The target is mitochondrial import receptor subunit TOM20 homolog.

Target sequence: MIGLPDLKDVEAVQKFFLEEVQLGEELLARGDYEKGVDHLSNAVSVCGQPQQLLQVLQQTLPHPVFQMLIQRLPAVRQRFLAGMTAQNLVEDDVE

Starting nanobody binder, numbered sequentially along the chain: QVQLVESGGGLVQAGGSLRLSCTASGRTDIIKLMAWFRQAPGKEREFLATVNLIFDHTYYMDSVKGRFTISRDKGKNTVYLQMDSLKPEDTAVYYCTAAKSLVSPPDYWGQGTQVTVSS

Computed backbone of the complex, before any changes:
């Protein structure tokens, strides 16, 4: 299921964000903390203001669950960077 | 789809206590987070405390930590805010809120209940 959305399409990214948040919350409610955290980490990785989102999650999640999310973020972020390169979204100026 | 009704506001002397109640009705199964806000005259709305309904995890802003306690009665779809050691600065309209997500702004707001703390 987990293909990246079209990162140039704002509406697709917003839909992906909302769906990943919803799925993450559902998995947490069922006790699947690892998968729940992975989906929340996907949402953080496409968020325009990830520091604000992390502050909210730190407030709303128990500390052990938030620490799992923090520990997963680097791997998830690296996957998104690789996907951005594959979609040619990382733009460098020719200077 | 979700309605929130606050109660328990009123006039109290400084140093006193009040307990606010908020009862949710309608599609309460979609609510993940409940919170209390307040707004004093001429000031911006201030977030106070929240409870995560998935984990029953609570969080408090420093301004009320140690004096206010958020709790809930799952069987009654009711959240409470116990306010102790009240100060005149706590005078405000207090709002109950609910959100469909742990990370979204409140989706639903109550009408508010006035709390007035006299010196």
């Amino acid at each position: 299921m987990i293909g990246l959305p079209d990162l140039k399409d704002v509406e697709a990214v917003q839909k992906f964000f909302l769906e990943e948040v919803q799925l993450g919350e559902e998995l947490l409610a069922r006790g699947d903390y690892e998968k729940g955290v992975d989906h929340l980490s996907n949402a953080v990785s496409v968020c325009g203001q990830p520091q604000q989102l992390l502050q909210v999650l730190q407030q709303t999640l128990p500390h052990p669950v938030f620490q799992m999310l923090i520990q997963r973020l680097p791997a998830v972020r690296q996957r998104f960077l690789a996907g951005m390169t594959a979609q040619n979204l990382v733009e460098d100026d020719v200077e | 789809q979700v309605q929130l009704v606050e109660s328990g506001g009123g006039l109290v002397q400084a140093g006193g206590s009040l307990r606010l109640s908020c009862t949710a009705s309608g599609r309460t199964d979609i609510i993940k987070l409940m919170a209390w806000f307040r707004q004093a005259p001429g000031k911006e709305r201030e977030f106070l405390a929240t409870v995560n309904l998935i984990f029953d995890h609570t969080y408090y802003m420093d301004s009320v930590k140690g004096r206010f306690t958020i709790s809930r009665d799952k069987g009654k779809n009711t959240v409470y805010l116990q306010m102790d050691s009240l100060k005149p600065e706590d005078t405000a309209v207090y709002y109950c809120t609910a959100a469909k997500s742990l990370v979204s702004p409140p989706d639903y707001w109550g009408q508010g209940t006035q709390v007035t703390v006299s010196s």

All structures and binding effects described here are computed predictions rather than measurements.

## Candidate 1: V103N

Judged against the starting design, which is the first reference, V103N confers greatly diminished predicted binding. In the binder's CDR3 loop, V103 rests against V21, L53, V56 and L57, a hydrophobic patch on the target's helices. The candidate has no reliable bound structure, plausibly because a polar amide gives up water there without finding hydrogen-bond partners.

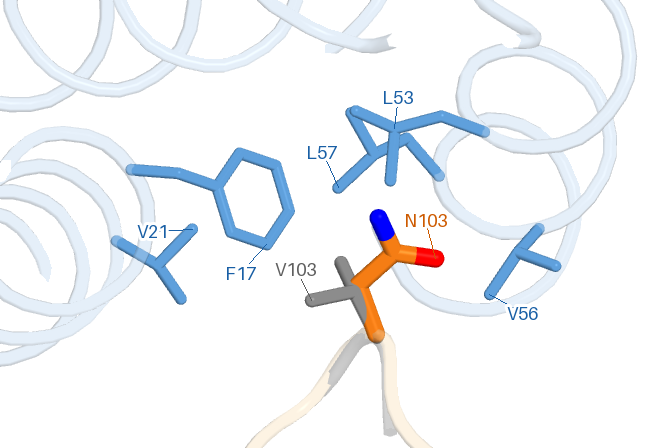
V103N laid onto the reference pose, with the old side chain gray, the new one orange, and target F17, V21, L53, V56 and L57 blue. Only one of the repeated predictions is pictured each time, with dashes for its possible hydrogen bonds; the text counts only contacts that most of the models share.

## Candidate 2: K32R, L102M, V103D

After K32R, L102M and V103D, the binder is expected to hold the target far more loosely than the reference does. Binder K32 and L102 originally lie against target E25, but the candidate cannot be placed with confidence. A charge facing the hydrophobic patch makes V103D a likely cause, although its effect is not isolated.

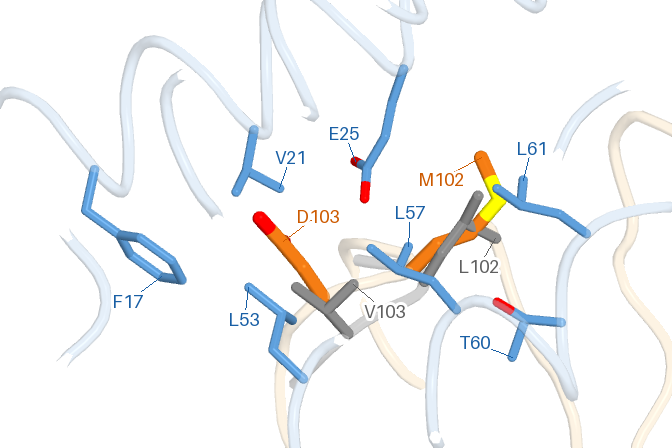
L102M and V103D laid onto the reference pose, with target F17, V21, E25, L53, L57, T60 and L61.

## Candidate 3: Y59F

Here Y59F keeps predicted binding steady, and the reference stands. Either ring at this CDR2 position lies against target Q59, which suggests that the tyrosine hydroxyl adds little.

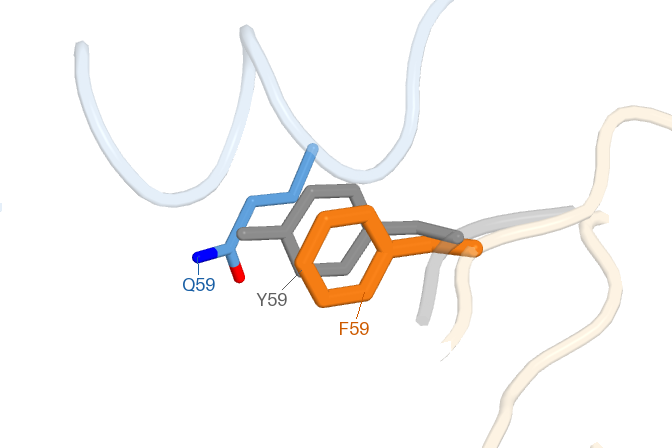
Y59F beside target Q59.

## Candidate 4: V103G

For V103G, the computed binding outlook is strongly negative. Glycine removes the side chain that meets the target's hydrophobic patch, and no dependable pose emerges. Since no polar side chain is introduced, the valine's packing itself seems to matter, though added loop flexibility may also cost something.

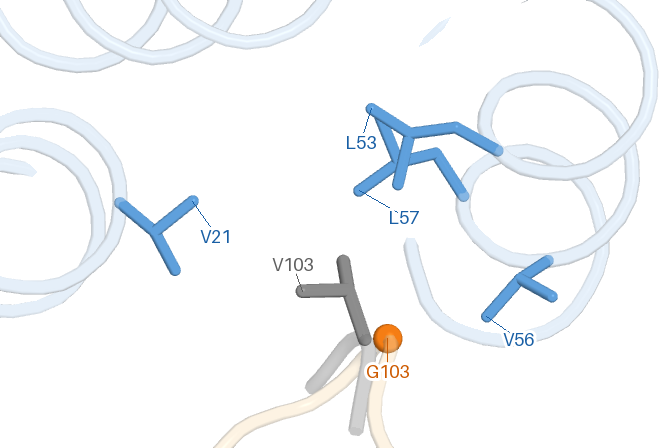
V103G laid onto the reference pose, with target V21, L53, V56 and L57.

## Candidate 5: H57N

Judged against the reference, H57N confers improved predicted binding and is carried forward. In CDR2, histidine hydrogen-bonds to the backbone of target Q59 and L61 and leans on T60, L61 and P62. Asparagine bonds instead to the target's T60 backbone and stays against P62.

Elsewhere, the backbone of binder L102 gains a hydrogen bond to target T60, while binder F55 loses target V65 and binder V103 loses target V56. The smaller amide may allow a hydrogen-bond geometry that outweighs the lost packing.

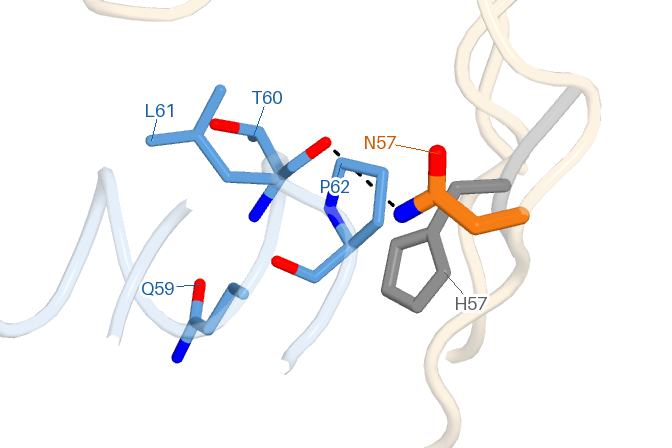
H57N with target Q59, T60, L61 and P62.

## Candidate 6: I54V

After I54V, the binder is predicted to hold on more tightly than the reference does, and this candidate takes its place. Both side chains at this CDR2 position meet target A29, while binder K32 stops packing against target E25. A shorter side chain may sit more comfortably against the helix, but the contacts do not clearly explain the gain.

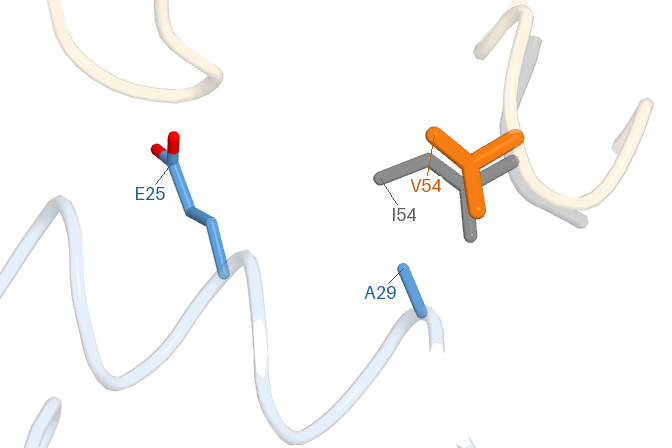
I54V with target E25 and A29.

## Candidate 7: Y59F

Here Y59F, now alongside binder N57 and V54, again leaves modelled binding level and is not kept. The ring still meets target Q59, so the hydroxyl appears dispensable in this setting too.

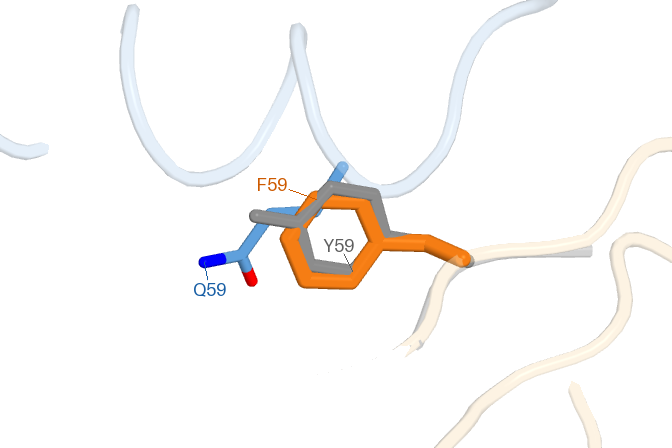
Y59F next to target Q59.

## Candidate 8: V54S

The predicted binding outlook for V54S is neutral, and valine stays. Serine only grazes target A29, but packing returns between binder K32 and target E25, and between binder V103 and target V56. These gains may offset the loss, or close contact with the alanine may simply matter little.

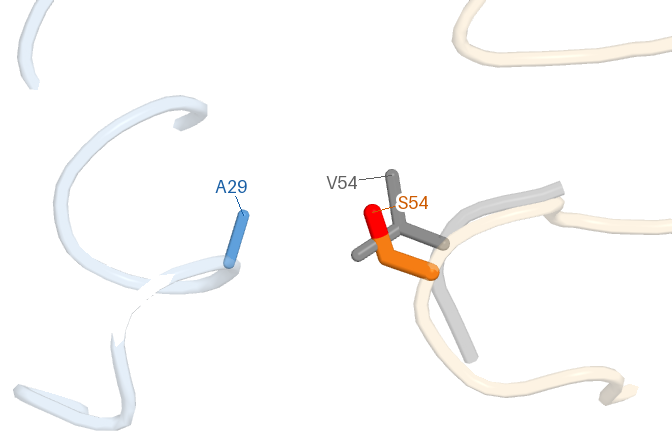
V54S beside target A29.

## Candidate 9: Y59F, S101L, L102V

Compared with the reference, Y59F, S101L and L102V together confer much weaker predicted binding. In CDR3, S101L trades a hydrogen bond to target E25 for packing against target V21, Q22 and E25. L102V loses the backbone hydrogen bond to target T60, while binder F59 still meets target Q59. As Y59F alone is neutral, the lost polar contacts are the likely cause, though the CDR3 changes cannot be separated.

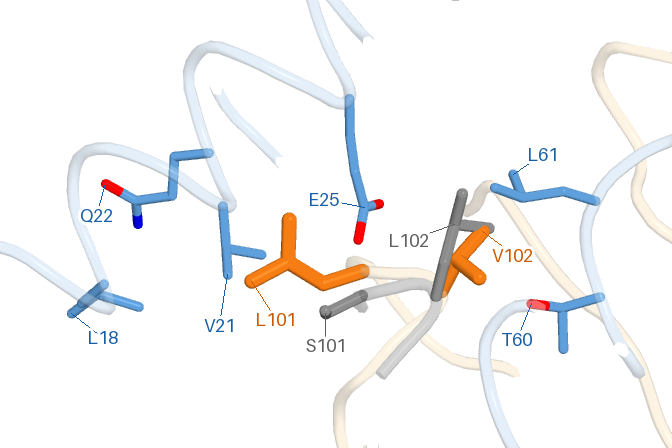
L102V and S101L with target L18, V21, Q22, E25, T60 and L61.

## Candidate 10: F55L, Y59H, L102E

After F55L, Y59H and L102E, the modelled hold on the target is far looser than that of the reference. There, F55 in the binder's CDR2 touches target L28, Y33 and P62, and binder L102 lies against target E25 and T60. The candidate yields no trustworthy pose. Repulsion between the new glutamate and target E25 is plausible, but either other change could contribute.

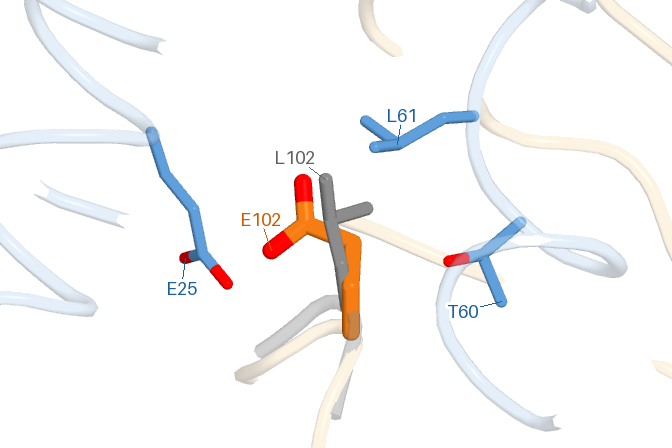
L102E laid onto the reference pose, with target E25, T60 and L61.

## Candidate 11: K32N, V54L, V103Y

Here K32N, V54L and V103Y sharply lower predicted binding, and the bound arrangement is uncertain. Asparagine cannot reproduce the salt bridge from binder K32 to target E25, leucine adds bulk beside target A29, and tyrosine may be too large for the hydrophobic patch. Any of these could be responsible.

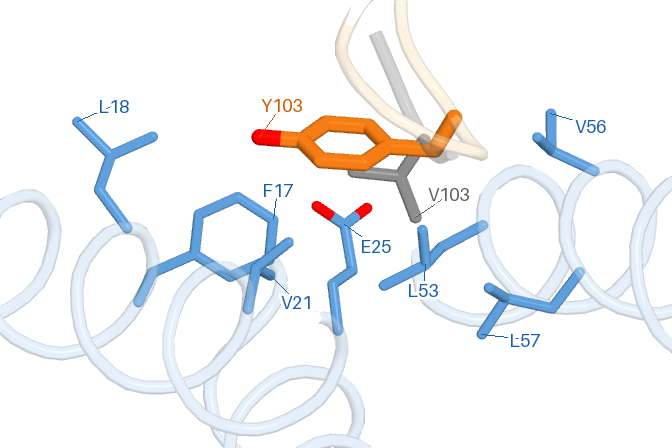
V103Y with target F17, L18, V21, E25, L53, V56 and L57.

## Candidate 12: N52L

With N52L, the computed binding outlook is decidedly negative. In CDR2, N52 hydrogen-bonds to the backbone of target T60. Leucine is similar in size, but its side chain cannot make that bond, which may be why no convincing complex is found.

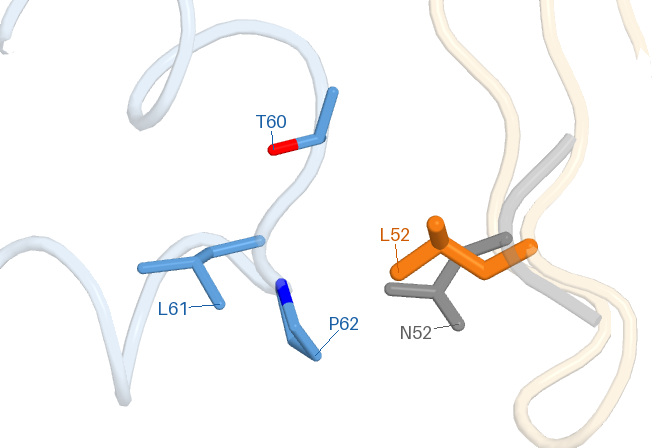
N52L laid onto the reference pose, with target T60, L61 and P62.

## Candidate 13: F55L, Y59F, L102F

Judged against the reference, F55L, Y59F and L102F confer improved predicted binding, and all are carried forward. Binder L55 keeps target L28 and P62 but releases Y33, and binder F59 stays against target Q59. Binder F102 preserves its backbone hydrogen bonds to target E25 and T60, while its packing shifts from E25 and T60 to E25 and L61.

Binder N57 also gains packing against target L61. Better coverage of that hydrophobic side chain may explain the improvement, but the credit belongs to the combination.

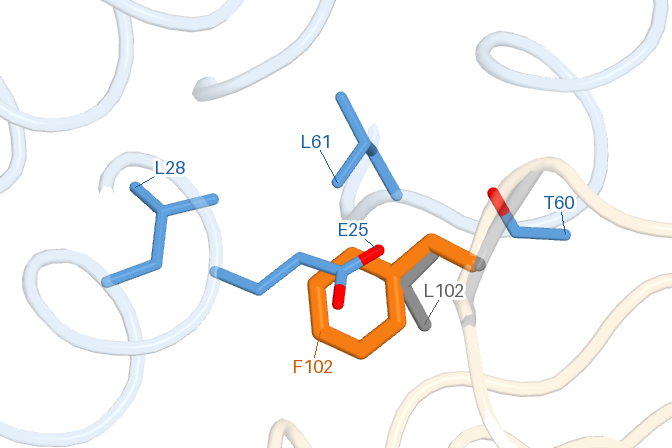
L102F with target E25, L28, T60 and L61.

## Candidate 14: F102I

After F102I, the binder is expected to hold on more loosely than the new reference does. Isoleucine keeps the same partners and adds target L57, and binder V103 reaches target F17, but the salt bridge from binder K32 to target E25 disappears. A side chain branched near the backbone may seat the binder less well than a flat ring, despite the added contacts.

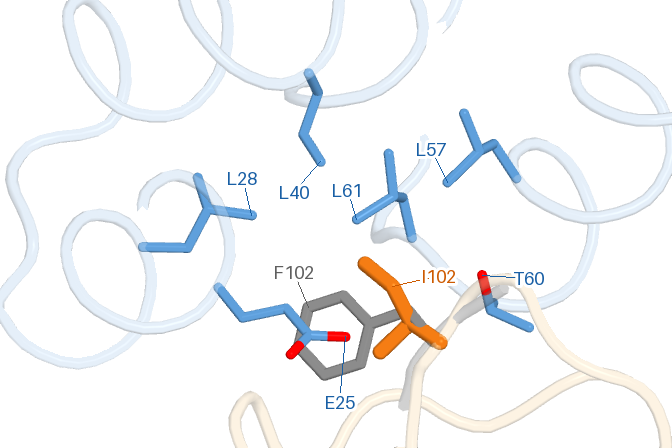
F102I with target E25, L28, L40, L57, T60 and L61.

## Candidate 15: F102H

Here F102H greatly lowers computed binding and leaves the pose unresolved. Phenylalanine lies against target E25 and L61, and the smaller, more polar histidine ring probably suits the leucine poorly. Aromatic character alone appears insufficient.

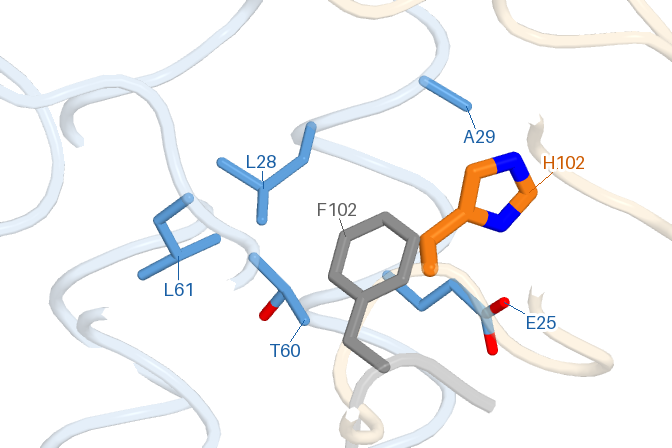
F102H with target E25, L28, A29, T60 and L61.

## Candidate 16: F59L

The predicted binding outlook for F59L is strongly negative. The ring that lies against target Q59 is gone, and the binder cannot be reliably placed. Since tyrosine and phenylalanine behave alike here, a broad, flat face against the glutamine seems to matter more than hydrophobicity alone.

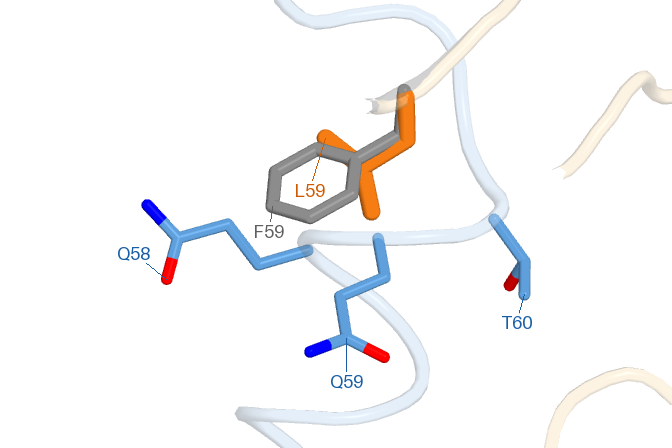
F59L laid onto the reference pose, with target Q58, Q59 and T60.

## Candidate 17: T50I, L55M, F59W

Relative to the reference, T50I, L55M and F59W confer essentially no change in predicted binding and are not adopted. Binder position 50 in CDR2 stays peripheral, brushing target Q59 and now T60. Binder M55 regains target Y33, binder W59 keeps target Q59, and binder F102 adds target L28. These positions appear tolerant of such side chains, although opposing effects could cancel.

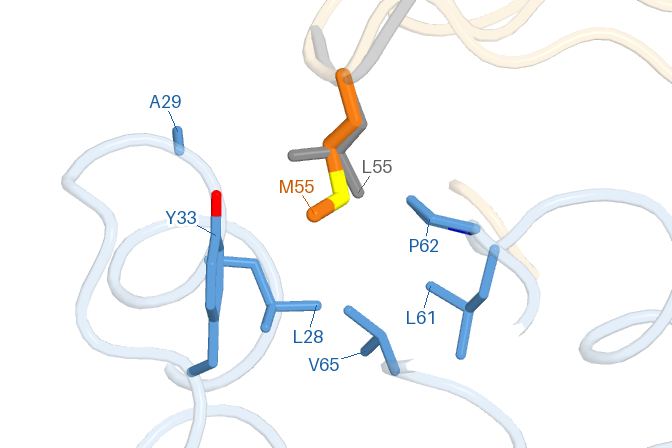
L55M with target L28, A29, Y33, L61, P62 and V65.

## Candidate 18: N57H, F59Y, F102L

After N57H, F59Y and F102L, which restore starting residues, the binder is predicted to hold on far more loosely than the reference does. Binder positions 57 and 102 both lose their hydrogen bonds to target T60, and L102 no longer reaches target L61. Binder Y59 still meets target Q59, and binder K32 regains packing against target E25. The earlier comparisons point to positions 57 and 102, without dividing the loss between them.

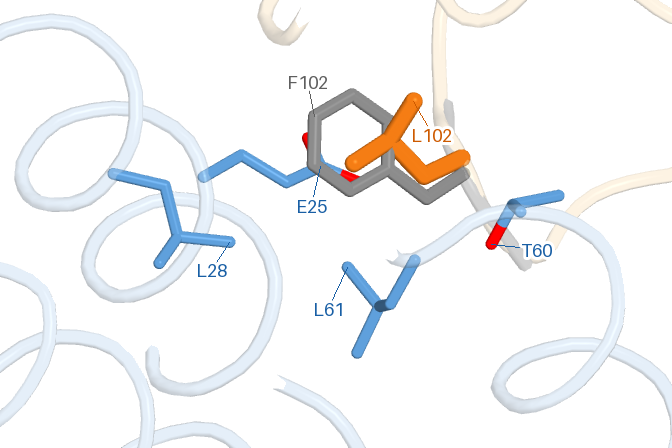
F102L with target E25, L28, T60 and L61.

## What the target wants from a binder

The best design overall is candidate 13. It carries I54V, F55L, H57N, Y59F and L102F, has a confidently modelled interface, and is predicted to bind far better than the start.

Final sequence: QVQLVESGGGLVQAGGSLRLSCTASGRTDIIKLMAWFRQAPGKEREFLATVNLVLDNTFYMDSVKGRFTISRDKGKNTVYLQMDSLKPEDTAVYYCTAAKSFVSPPDYWGQGTQVTVSS

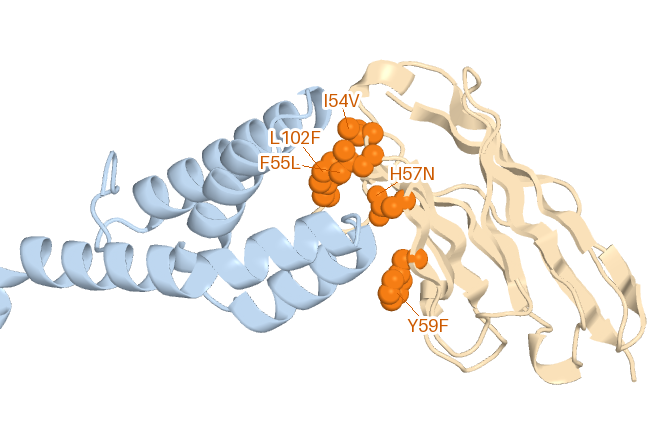
The final complex, with the target pale blue, the binder pale orange, and side chains that differ from the start as orange spheres.

In the binder's CDR3, the predictions favor a compact hydrophobic side chain, V103, against target V21, L53 and L57, and a nonpolar ring, F102, against target E25 and L61. In CDR2 they favor a ring such as phenylalanine or tyrosine at position 59, facing target Q59. A small residue suits binder position 54 beside target A29, and a hydrophobic one appears to suit position 55 against target L28 and P62.

The favored polar contacts center on target T60, L61 and E25. Binder N52 and N57 offer amides to the target backbone around T60. Target E25 receives a salt bridge from binder K32 and hydrogen bonds from binder S101 and the F102 backbone, although neither K32 nor S101 is tested alone.

The predictions disfavor glycine or a polar residue at binder position 103, histidine or, less severely, isoleucine at 102, and leucine at 52 or 59. Extra packing does not reliably help, particularly where a hydrogen bond or salt bridge is lost in exchange.